Designing a nanobody against ribosomal protein uS15

The target is the small ribosomal subunit protein uS15 from Bacteroidota.

Target sequence: MPRDENFGKLKKQKKMPLTKEKKAEVINNFGGKATNTGSIEGQIALLTERISQISSHLQVNKKDFSTHRGLMQLVGKRKRLLNYMQKHNLTGYRQLIEKLGLRK

Starting nanobody, numbered sequentially along the chain: ELQLVESGGGLVQAGGSLTVSCAASGSISGVFLMGWSRQAPGKERELVAEILKGGRTFYADTVKGRFTISRDNAKNTLYLQMNSLKPEDTAMYYCAALRISRRNRLLHDYWGQGTQVTVSG

Modelled complex:
Amino acid sequence: MPRDENFGKLKKQKKMPLTKEKKAEVINNFGGKATNTGSIEGQIALLTERISQISSHLQVNKKDFSTHRGLMQLVGKRKRLLNYMQKHNLTGYRQLIEKLGLRK
Amino acid sequence: ELQLVESGGGLVQAGGSLTVSCAASGSISGVFLMGWSRQAPGKERELVAEILKGGRTFYADTVKGRFTISRDNAKNTLYLQMNSLKPEDTAMYYCAALRISRRNRLLHDYWGQGTQVTVSG
Repeated sequence: MPRDENFGKLKKQKKMPLTKEKKAEVINNFGGKATNTGSIEGQIALLTERISQISSHLQVNKKDFSTHRGLMQLVGKRKRLLNYMQKHNLTGYRQLIEKLGLRK
Repeated sequence: ELQLVESGGGLVQAGGSLTVSCAASGSISGVFLMGWSRQAPGKERELVAEILKGGRTFYADTVKGRFTISRDNAKNTLYLQMNSLKPEDTAMYYCAALRISRRNRLLHDYWGQGTQVTVSG
């Protein structure tokens, strides 16, 4: 399965990777065509969906310590992409954080 | 709304020790994950160490045995004790905290501005 370079650097989750169908759905909704995972909006949306899945899992399964190890890296990567977008496309950044429900 | 401010960075000789601190603007007792990341010039930011609310820790392989993360909930402060420092530890060090809201279960992330650690040597 081809992956863009940003997702190729994420730590693999033990038990809950995004399905191919979910990745396509997220990209279509936020960043372009389902086969184009290279847009910054799409990458941020995929990270946000992944972070949400891990967060929800940990709220139920508080003893799954291996899942915790990857969360900070995902959150940090999303923050870096959002900062880039804020500097280079402030209007798009504001629309995206509203659409994704992200706080400052 | 939690603000994080790092301090304690500076210049140190190789082989030396340094403690960096991260002061939080409010209570950290309910924060489920805190940690340190670092970024050297021209490199990607990397995770250094994490500590869970319950005290369990994780360290990157490059710092295991040399660095110790701790949190003091009474002082709302996170620490990173760095021993046996090497020039490759030179980087901007960033504090982070992850909190899950009890009401809506949303994850909130907070980051500091960083403190520079420079190891000469």

All structures and binding changes described here are computational predictions, not experimental observations.

The first trial puts tryptophan in place of the binder's His108, in CDR3. Our calculations indicate that this mutation strongly disfavors complex formation. The histidine rests against the target's Arg103, whereas the variant cannot be placed reliably on the target. The larger ring may not fit, and His108 stays.

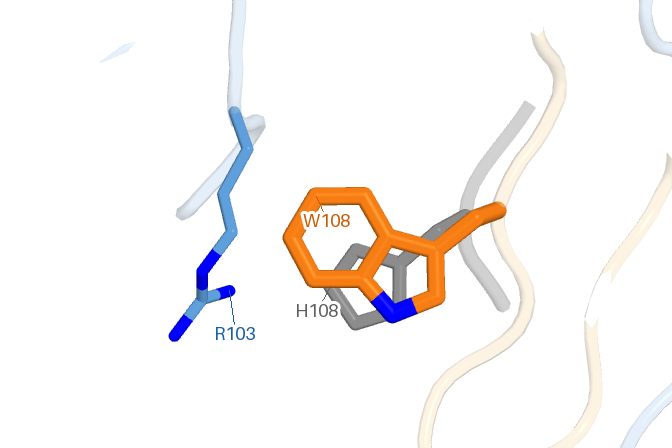
Tryptophan (orange) in place of His108 (gray), overlaid on the earlier pose, with the target's Arg103 in blue. Each close-up shows one of several predicted models, with close polar atoms joined by dashes; only those that persist from model to model count as bonds in the text.

Trial 2 puts tyrosine in place of Leu107, also in CDR3. Its predicted effect on binding is to weaken it greatly. Leucine lies against the target's Ser55 and Leu71, and with tyrosine no dependable binding geometry emerges. A longer, rigid side chain with a polar tip may suit this spot poorly, and the leucine is retained.

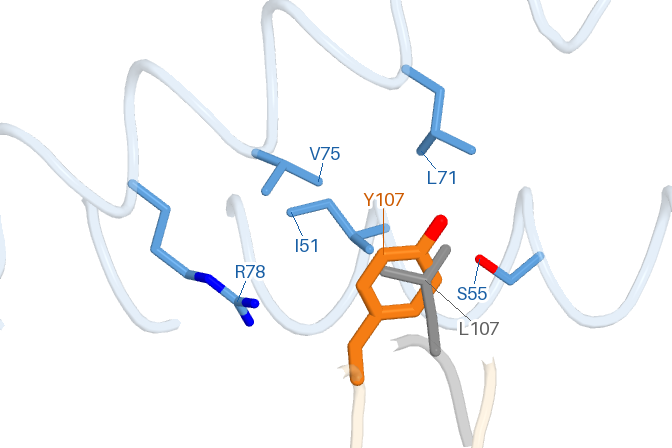
Tyrosine in place of Leu107, with target residues Ile51, Ser55, Leu71, Val75 and Arg78.

Introduced into CDR2 in trial 3, aspartate in place of Phe58 improves the predicted affinity. Phenylalanine simply leans on the target's Arg69, while aspartate forms a salt bridge with it. A complementary charge appears to serve this arginine better than an aromatic ring does, and Asp58 is carried forward.

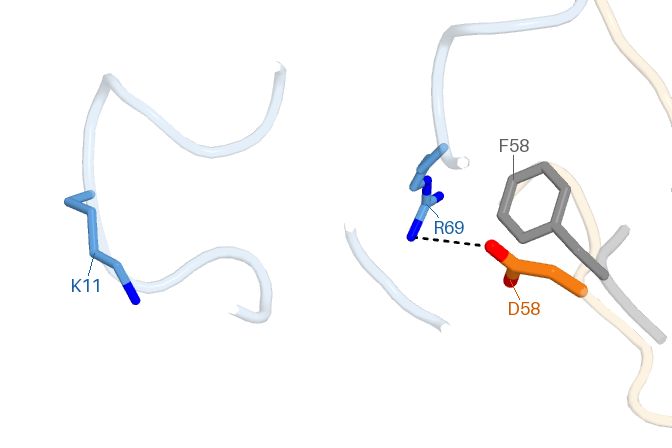
Aspartate in place of Phe58, with the target's Lys11 and Arg69.

With asparagine in place of Asp109 in CDR3, the binder of trial 4 is predicted to fall far below the best design so far. Aspartate touches the target's Val75, and the variant has no reliable pose. The two side chains are nearly the same size, which suggests that the negative charge matters, although the valine contact does not explain why. Asp109 stays.

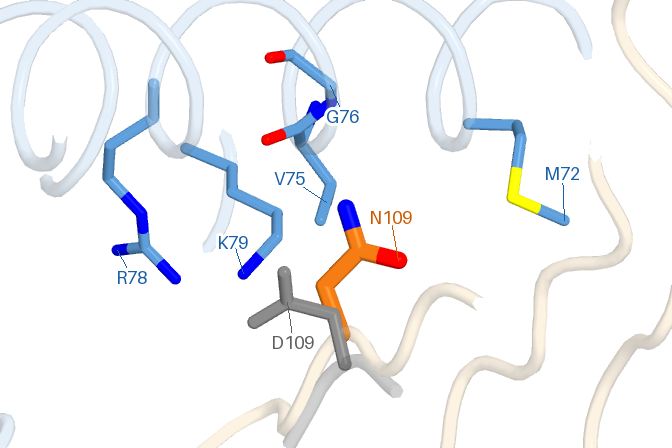
Asparagine in place of Asp109, overlaid on the earlier pose, with target residues Met72, Val75, Gly76, Arg78 and Lys79.

Trial 5 puts tyrosine in place of the same Asp109. The calculations indicate that this strongly disfavors association with the target. Again the complex is too uncertain to inspect. An aromatic ring might seem a good partner for the target's Val75, but it apparently cannot replace the small acidic side chain, and the mutation is dropped.

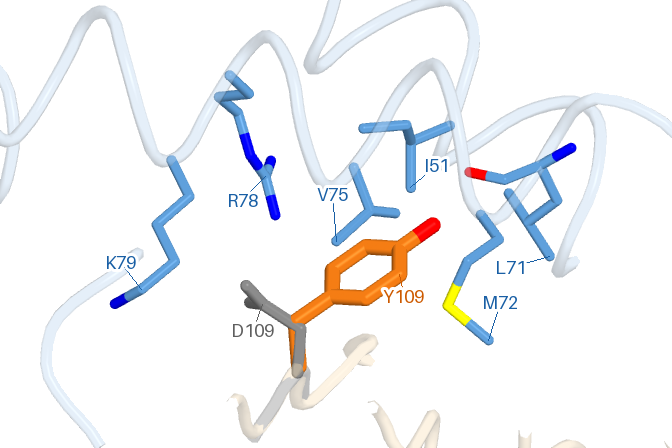
Tyrosine in place of Asp109, overlaid on the earlier pose, with target residues Ile51, Leu71, Met72, Val75, Arg78 and Lys79.

Trial 6 puts tyrosine in place of Phe32 in CDR1. What this does to computed binding is strengthen it. Both rings lie against the target's Leu58 and His68, while elsewhere the binder's Leu33 loses touch with target His68, and its Leu52 with target Phe65. These contacts do not account for the gain. Tyr32 joins Asp58 in the best design so far.

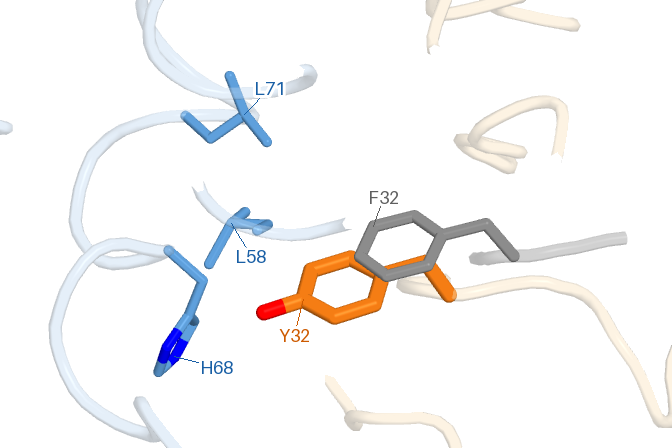
Tyrosine in place of Phe32, with the target's Leu58, His68 and Leu71.

Introduced into CDR2 in trial 7, glutamine in place of Leu52 lowers the predicted affinity. Leucine contacts the target's His68. Glutamine keeps that contact, adds a hydrogen bond to the histidine and reaches target Phe65, and the binder's Leu33 also returns to His68. The added contacts may not repay the cost of stripping water from an amide, so Leu52 stays.

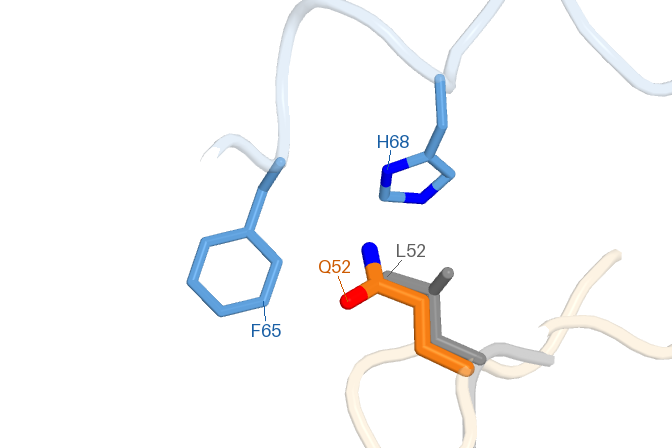
Glutamine in place of Leu52, with the target's Phe65 and His68.

With threonine in place of Leu52, the binder of trial 8 is expected to underperform the best design so far. Threonine still touches the target's His68, but it is shorter and more polar. Together with the glutamine result, this suggests that the aromatic patch on the target prefers a nonpolar partner. Leucine is again kept.

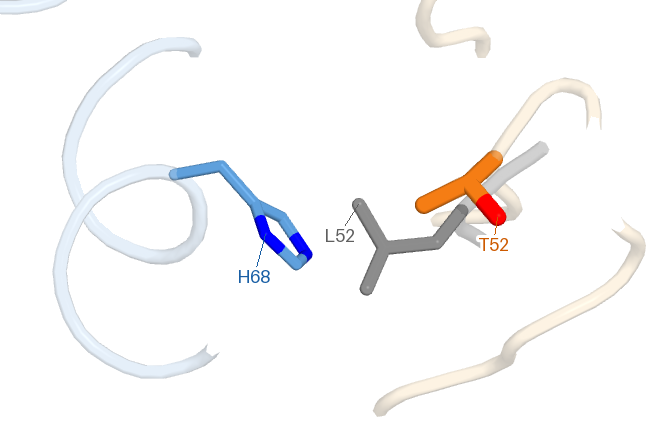
Threonine in place of Leu52, with the target's His68.

Trial 9 puts glutamate in place of Arg102 in CDR3. Our calculations indicate that the mutation is roughly neutral toward complex formation. Arginine lies against the target's Gln59, close to the like charge of its Lys62. Glutamate removes that pairing but only grazes Gln59, so a gain and a loss may cancel, or the position may matter little. Arg102 remains.

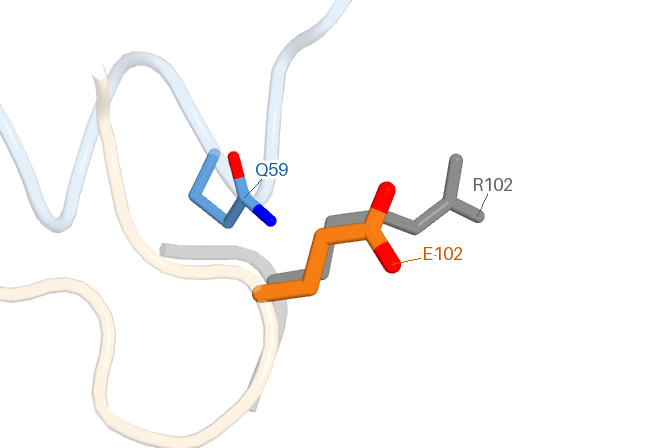
Glutamate in place of Arg102, with the target's Gln59.

Trial 10 puts valine in place of Ile100 in CDR3. Its modelled effect is to weaken binding greatly. Isoleucine spans the target's Ser55, Leu58 and Gln59, whereas valine, a carbon smaller, reaches only Gln59. The binder's Arg105 and Leu107 also part from target Ser56 and Val75, respectively, although its Leu33 and Leu52 regain target His68 and Phe65. Reach across this helical surface seems important, and Ile100 stays.

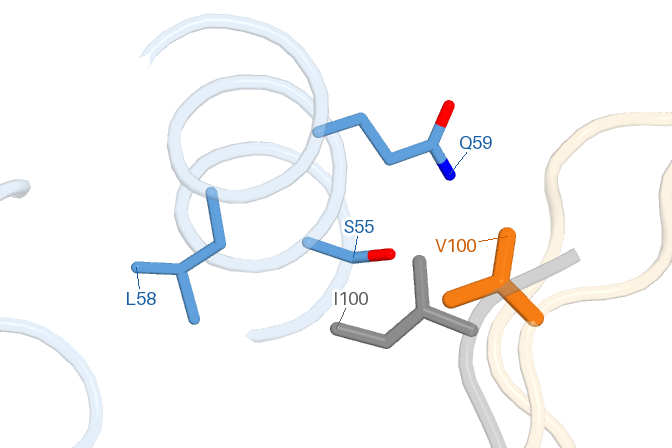
Valine in place of Ile100, with the target's Ser55, Leu58 and Gln59.

Introduced into CDR3 in trial 11, lysine in place of Leu98 severely compromises the predicted affinity. Leucine sits on a hydrophobic patch formed by the target's Leu71, Met72 and Val75. The variant finds no convincing pose, probably because the same arrangement would bury a charge among nonpolar groups. Leu98 is retained.

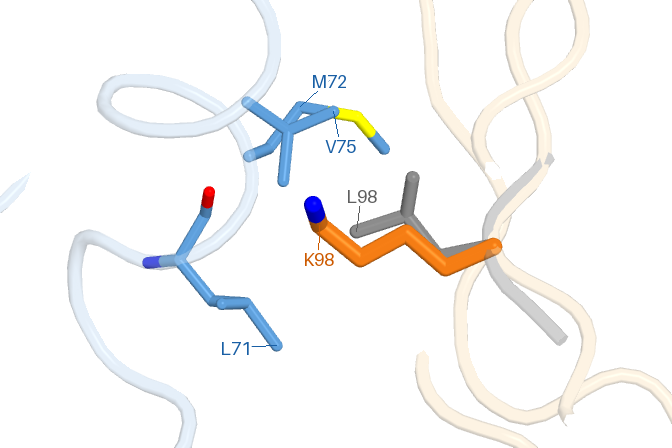
Lysine in place of Leu98, overlaid on the earlier pose, with the target's Leu71, Met72 and Val75.

Trial 12 combines leucine in place of Tyr32, isoleucine in place of Leu98 and phenylalanine in place of Asp109. With these mutations, the binder is predicted to trail the best design so far by a wide margin. Beforehand, Tyr32 contacts target Leu58 and His68, Leu98 covers the hydrophobic patch, and Asp109 touches target Val75 while forming a salt bridge with target Arg103. The variant cannot be positioned with confidence and is set aside. Losing the aspartate is a plausible cause, given the earlier trials, but the effects cannot be separated.

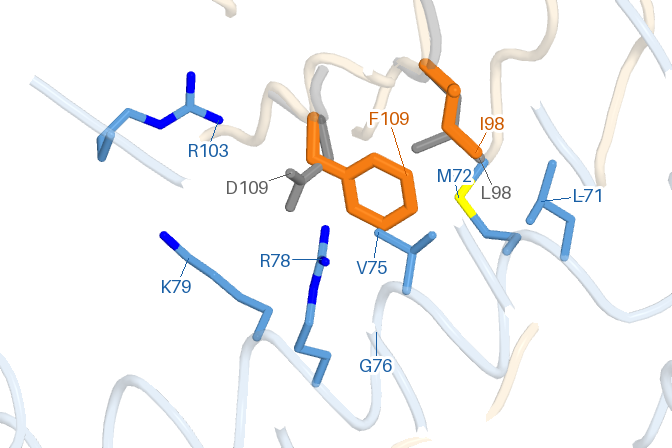
Phenylalanine in place of Asp109 and isoleucine in place of Leu98, overlaid on the earlier pose, with target residues Leu71, Met72, Val75, Gly76, Arg78, Lys79 and Arg103.

Trial 13 puts asparagine in place of Tyr32. The calculations indicate that this disfavors complex formation. The ring's contacts with target Leu58 and His68 disappear, and asparagine finds no lasting partner. The binder's Arg105 and Leu107 also lose hold of target Ser55, though its Leu52 regains target Phe65. A small polar side chain probably cannot cover the surface that a ring does, and Tyr32 stays.

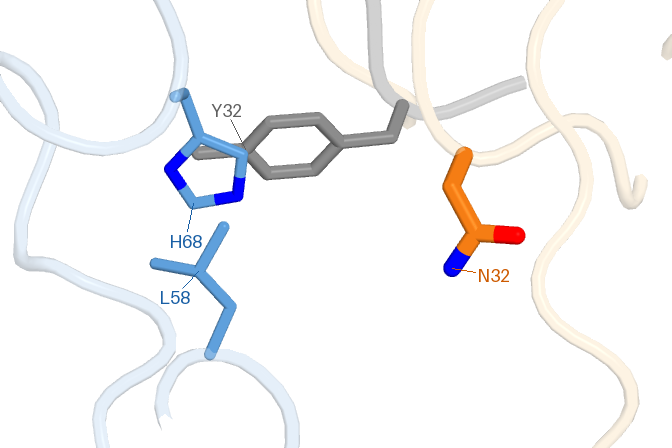
Asparagine in place of Tyr32, with the target's Leu58 and His68.

Trial 14 puts tryptophan in place of Glu50 in CDR2. What this does to predicted binding is weaken it. Glutamate touches the target's Leu10, whereas tryptophan lies against its Arg69, and the binder shifts. The binder's Tyr32, Leu33 and Leu52 gain contacts around target His68 and Phe65, but its Ala96 leaves target Met72 and its Ile100 leaves target Leu58. The bulky ring may be accommodated at the expense of CDR3 packing, and it is not kept.

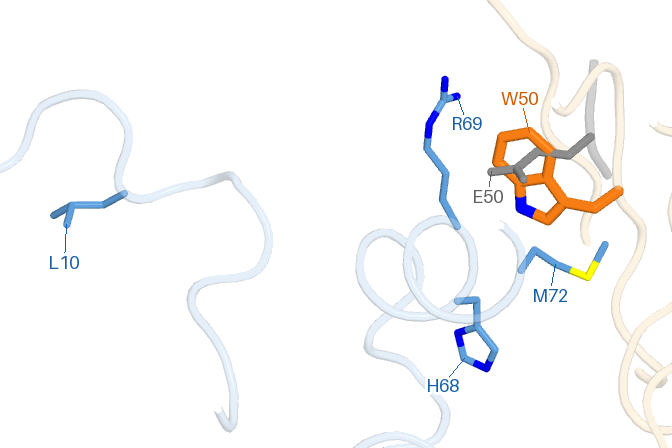
Tryptophan in place of Glu50, with target residues Leu10, His68, Arg69 and Met72.

Trial 15 combines phenylalanine in place of Tyr32, tyrosine in place of Glu50 and tryptophan in place of Ile100. Introduced together, they give a greatly improved predicted affinity. The pose shifts, and Phe32 keeps target His68 while exchanging Leu58 for Leu71. Tyr50 gives up the glutamate's contact with target Leu10, lies against His68 and Arg69, and hydrogen bonds to the Arg69 backbone. Trp100 preserves the packing against target Leu58 and Gln59 and makes a hydrogen bond to Ser55, which isoleucine could only touch.

Elsewhere, the binder's Glu1 and Glu44 gain salt bridges with target Arg103 and Arg80, respectively, while its Arg105 leaves target Ser55 and Ser56 and its Leu107 leaves target Ile51. Rings that both pack and hydrogen bond plausibly suit these partly polar surfaces, but no single mutation can be credited. All three are carried forward.

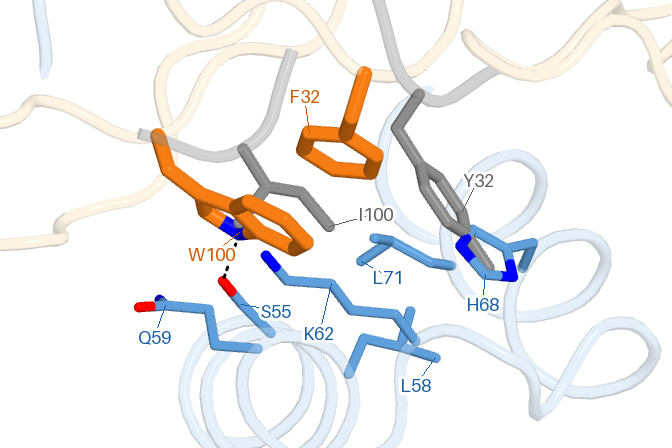
Tryptophan in place of Ile100 and phenylalanine in place of Tyr32, with target residues Ser55, Leu58, Gln59, Lys62, His68 and Leu71.

With methionine in place of Asp109, the binder of trial 16 is computed to perform far worse than the best design so far. The aspartate now forms a salt bridge with the target's Arg78 while still touching its Val75. Methionine cannot supply that charge, which may be why the variant has no well-defined pose. Asp109 is retained.

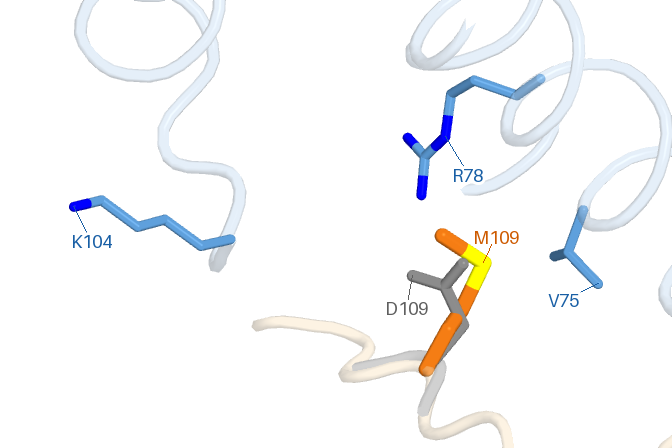
Methionine in place of Asp109, with the target's Val75, Arg78 and Lys104.

Trial 17 puts glycine in place of Arg105 in CDR3. Our calculations indicate that this leaves complex formation about as favorable as before. The side chain's hydrogen bond to the target's Gln59 is lost, but the backbone hydrogen bond to that residue survives. The side chain thus appears to contribute little, though with no clear gain Arg105 stays.

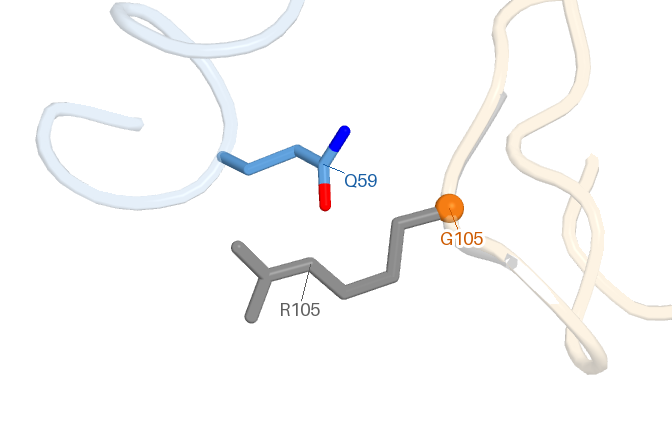
Glycine in place of Arg105, with the target's Gln59.

Trial 18 combines methionine in place of Leu98, leucine in place of Trp100 and asparagine in place of His108. Their predicted effect on binding is to weaken it. Met98 still covers target Leu71, Met72 and Val75, and Asn108 still meets target Arg103, but Leu100 keeps only target Gln59, losing Ser55 and Leu58. The binder's Arg105 also loses its backbone bond to target Gln59, and its Trp111 leaves target Met72, while its Leu106 and Leu107 pick up target Gly101 and Ile51. The contacts point toward position 100, although the trial does not isolate it. None of these mutations is kept.

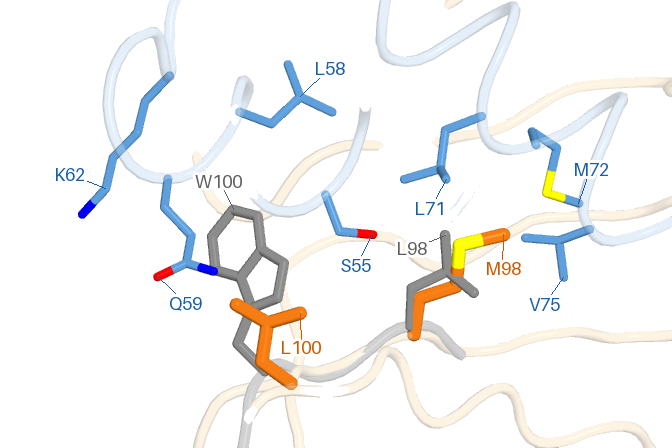
Methionine in place of Leu98 and leucine in place of Trp100, with target residues Ser55, Leu58, Gln59, Lys62, Leu71, Met72 and Val75.

The best design overall is that of trial 15, which differs from the start by Tyr50, Asp58 and Trp100. Its interface is modelled with confidence, and it is predicted to bind far better than the starting nanobody.

Final sequence: ELQLVESGGGLVQAGGSLTVSCAASGSISGVFLMGWSRQAPGKERELVAYILKGGRTDYADTVKGRFTISRDNAKNTLYLQMNSLKPEDTAMYYCAALRWSRRNRLLHDYWGQGTQVTVSG

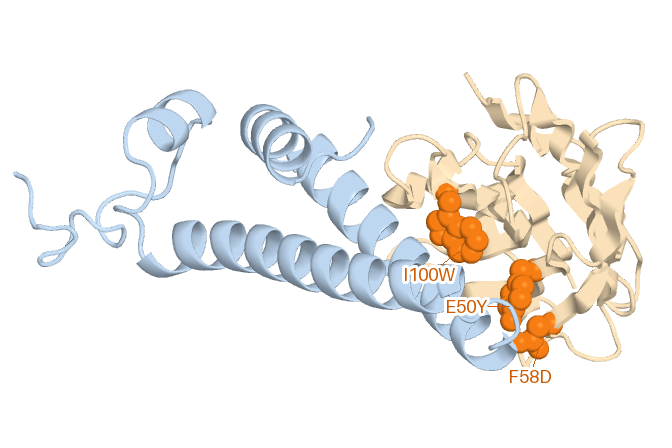
The whole final complex, with the target in pale blue, the binder in pale orange and the side chains that differ from the start as orange spheres.

The predictions favor a binder that covers the target's helical patch of Leu71, Met72 and Val75 with nonpolar side chains. The binder's Leu98 and Leu107 do this, supported by Leu33, Leu47, Ala96 and Trp111. Beside the target's His68 and Phe65, the preference is for an aromatic ring at binder position 32 and leucine at 52. Position 100 needs enough reach to span target Ser55, Leu58 and Gln59, and the best combination has tryptophan there, tyrosine at 50 and phenylalanine at 32. Around this core, the target's arginines favor acidic partners: aspartate at binder position 58 for Arg69, and aspartate at 109 for Arg78 or Arg103, depending on the pose.

The same predictions argue against replacing the binder's Asp109, even with asparagine, and against lysine at 98, valine at 100, asparagine at 32 or polar side chains at 52. Bulk is no general remedy, since tyrosine at 107 and tryptophan at 50 or 108 each weaken modelled binding. The side chains at 102 and 105 appear more tolerant of change.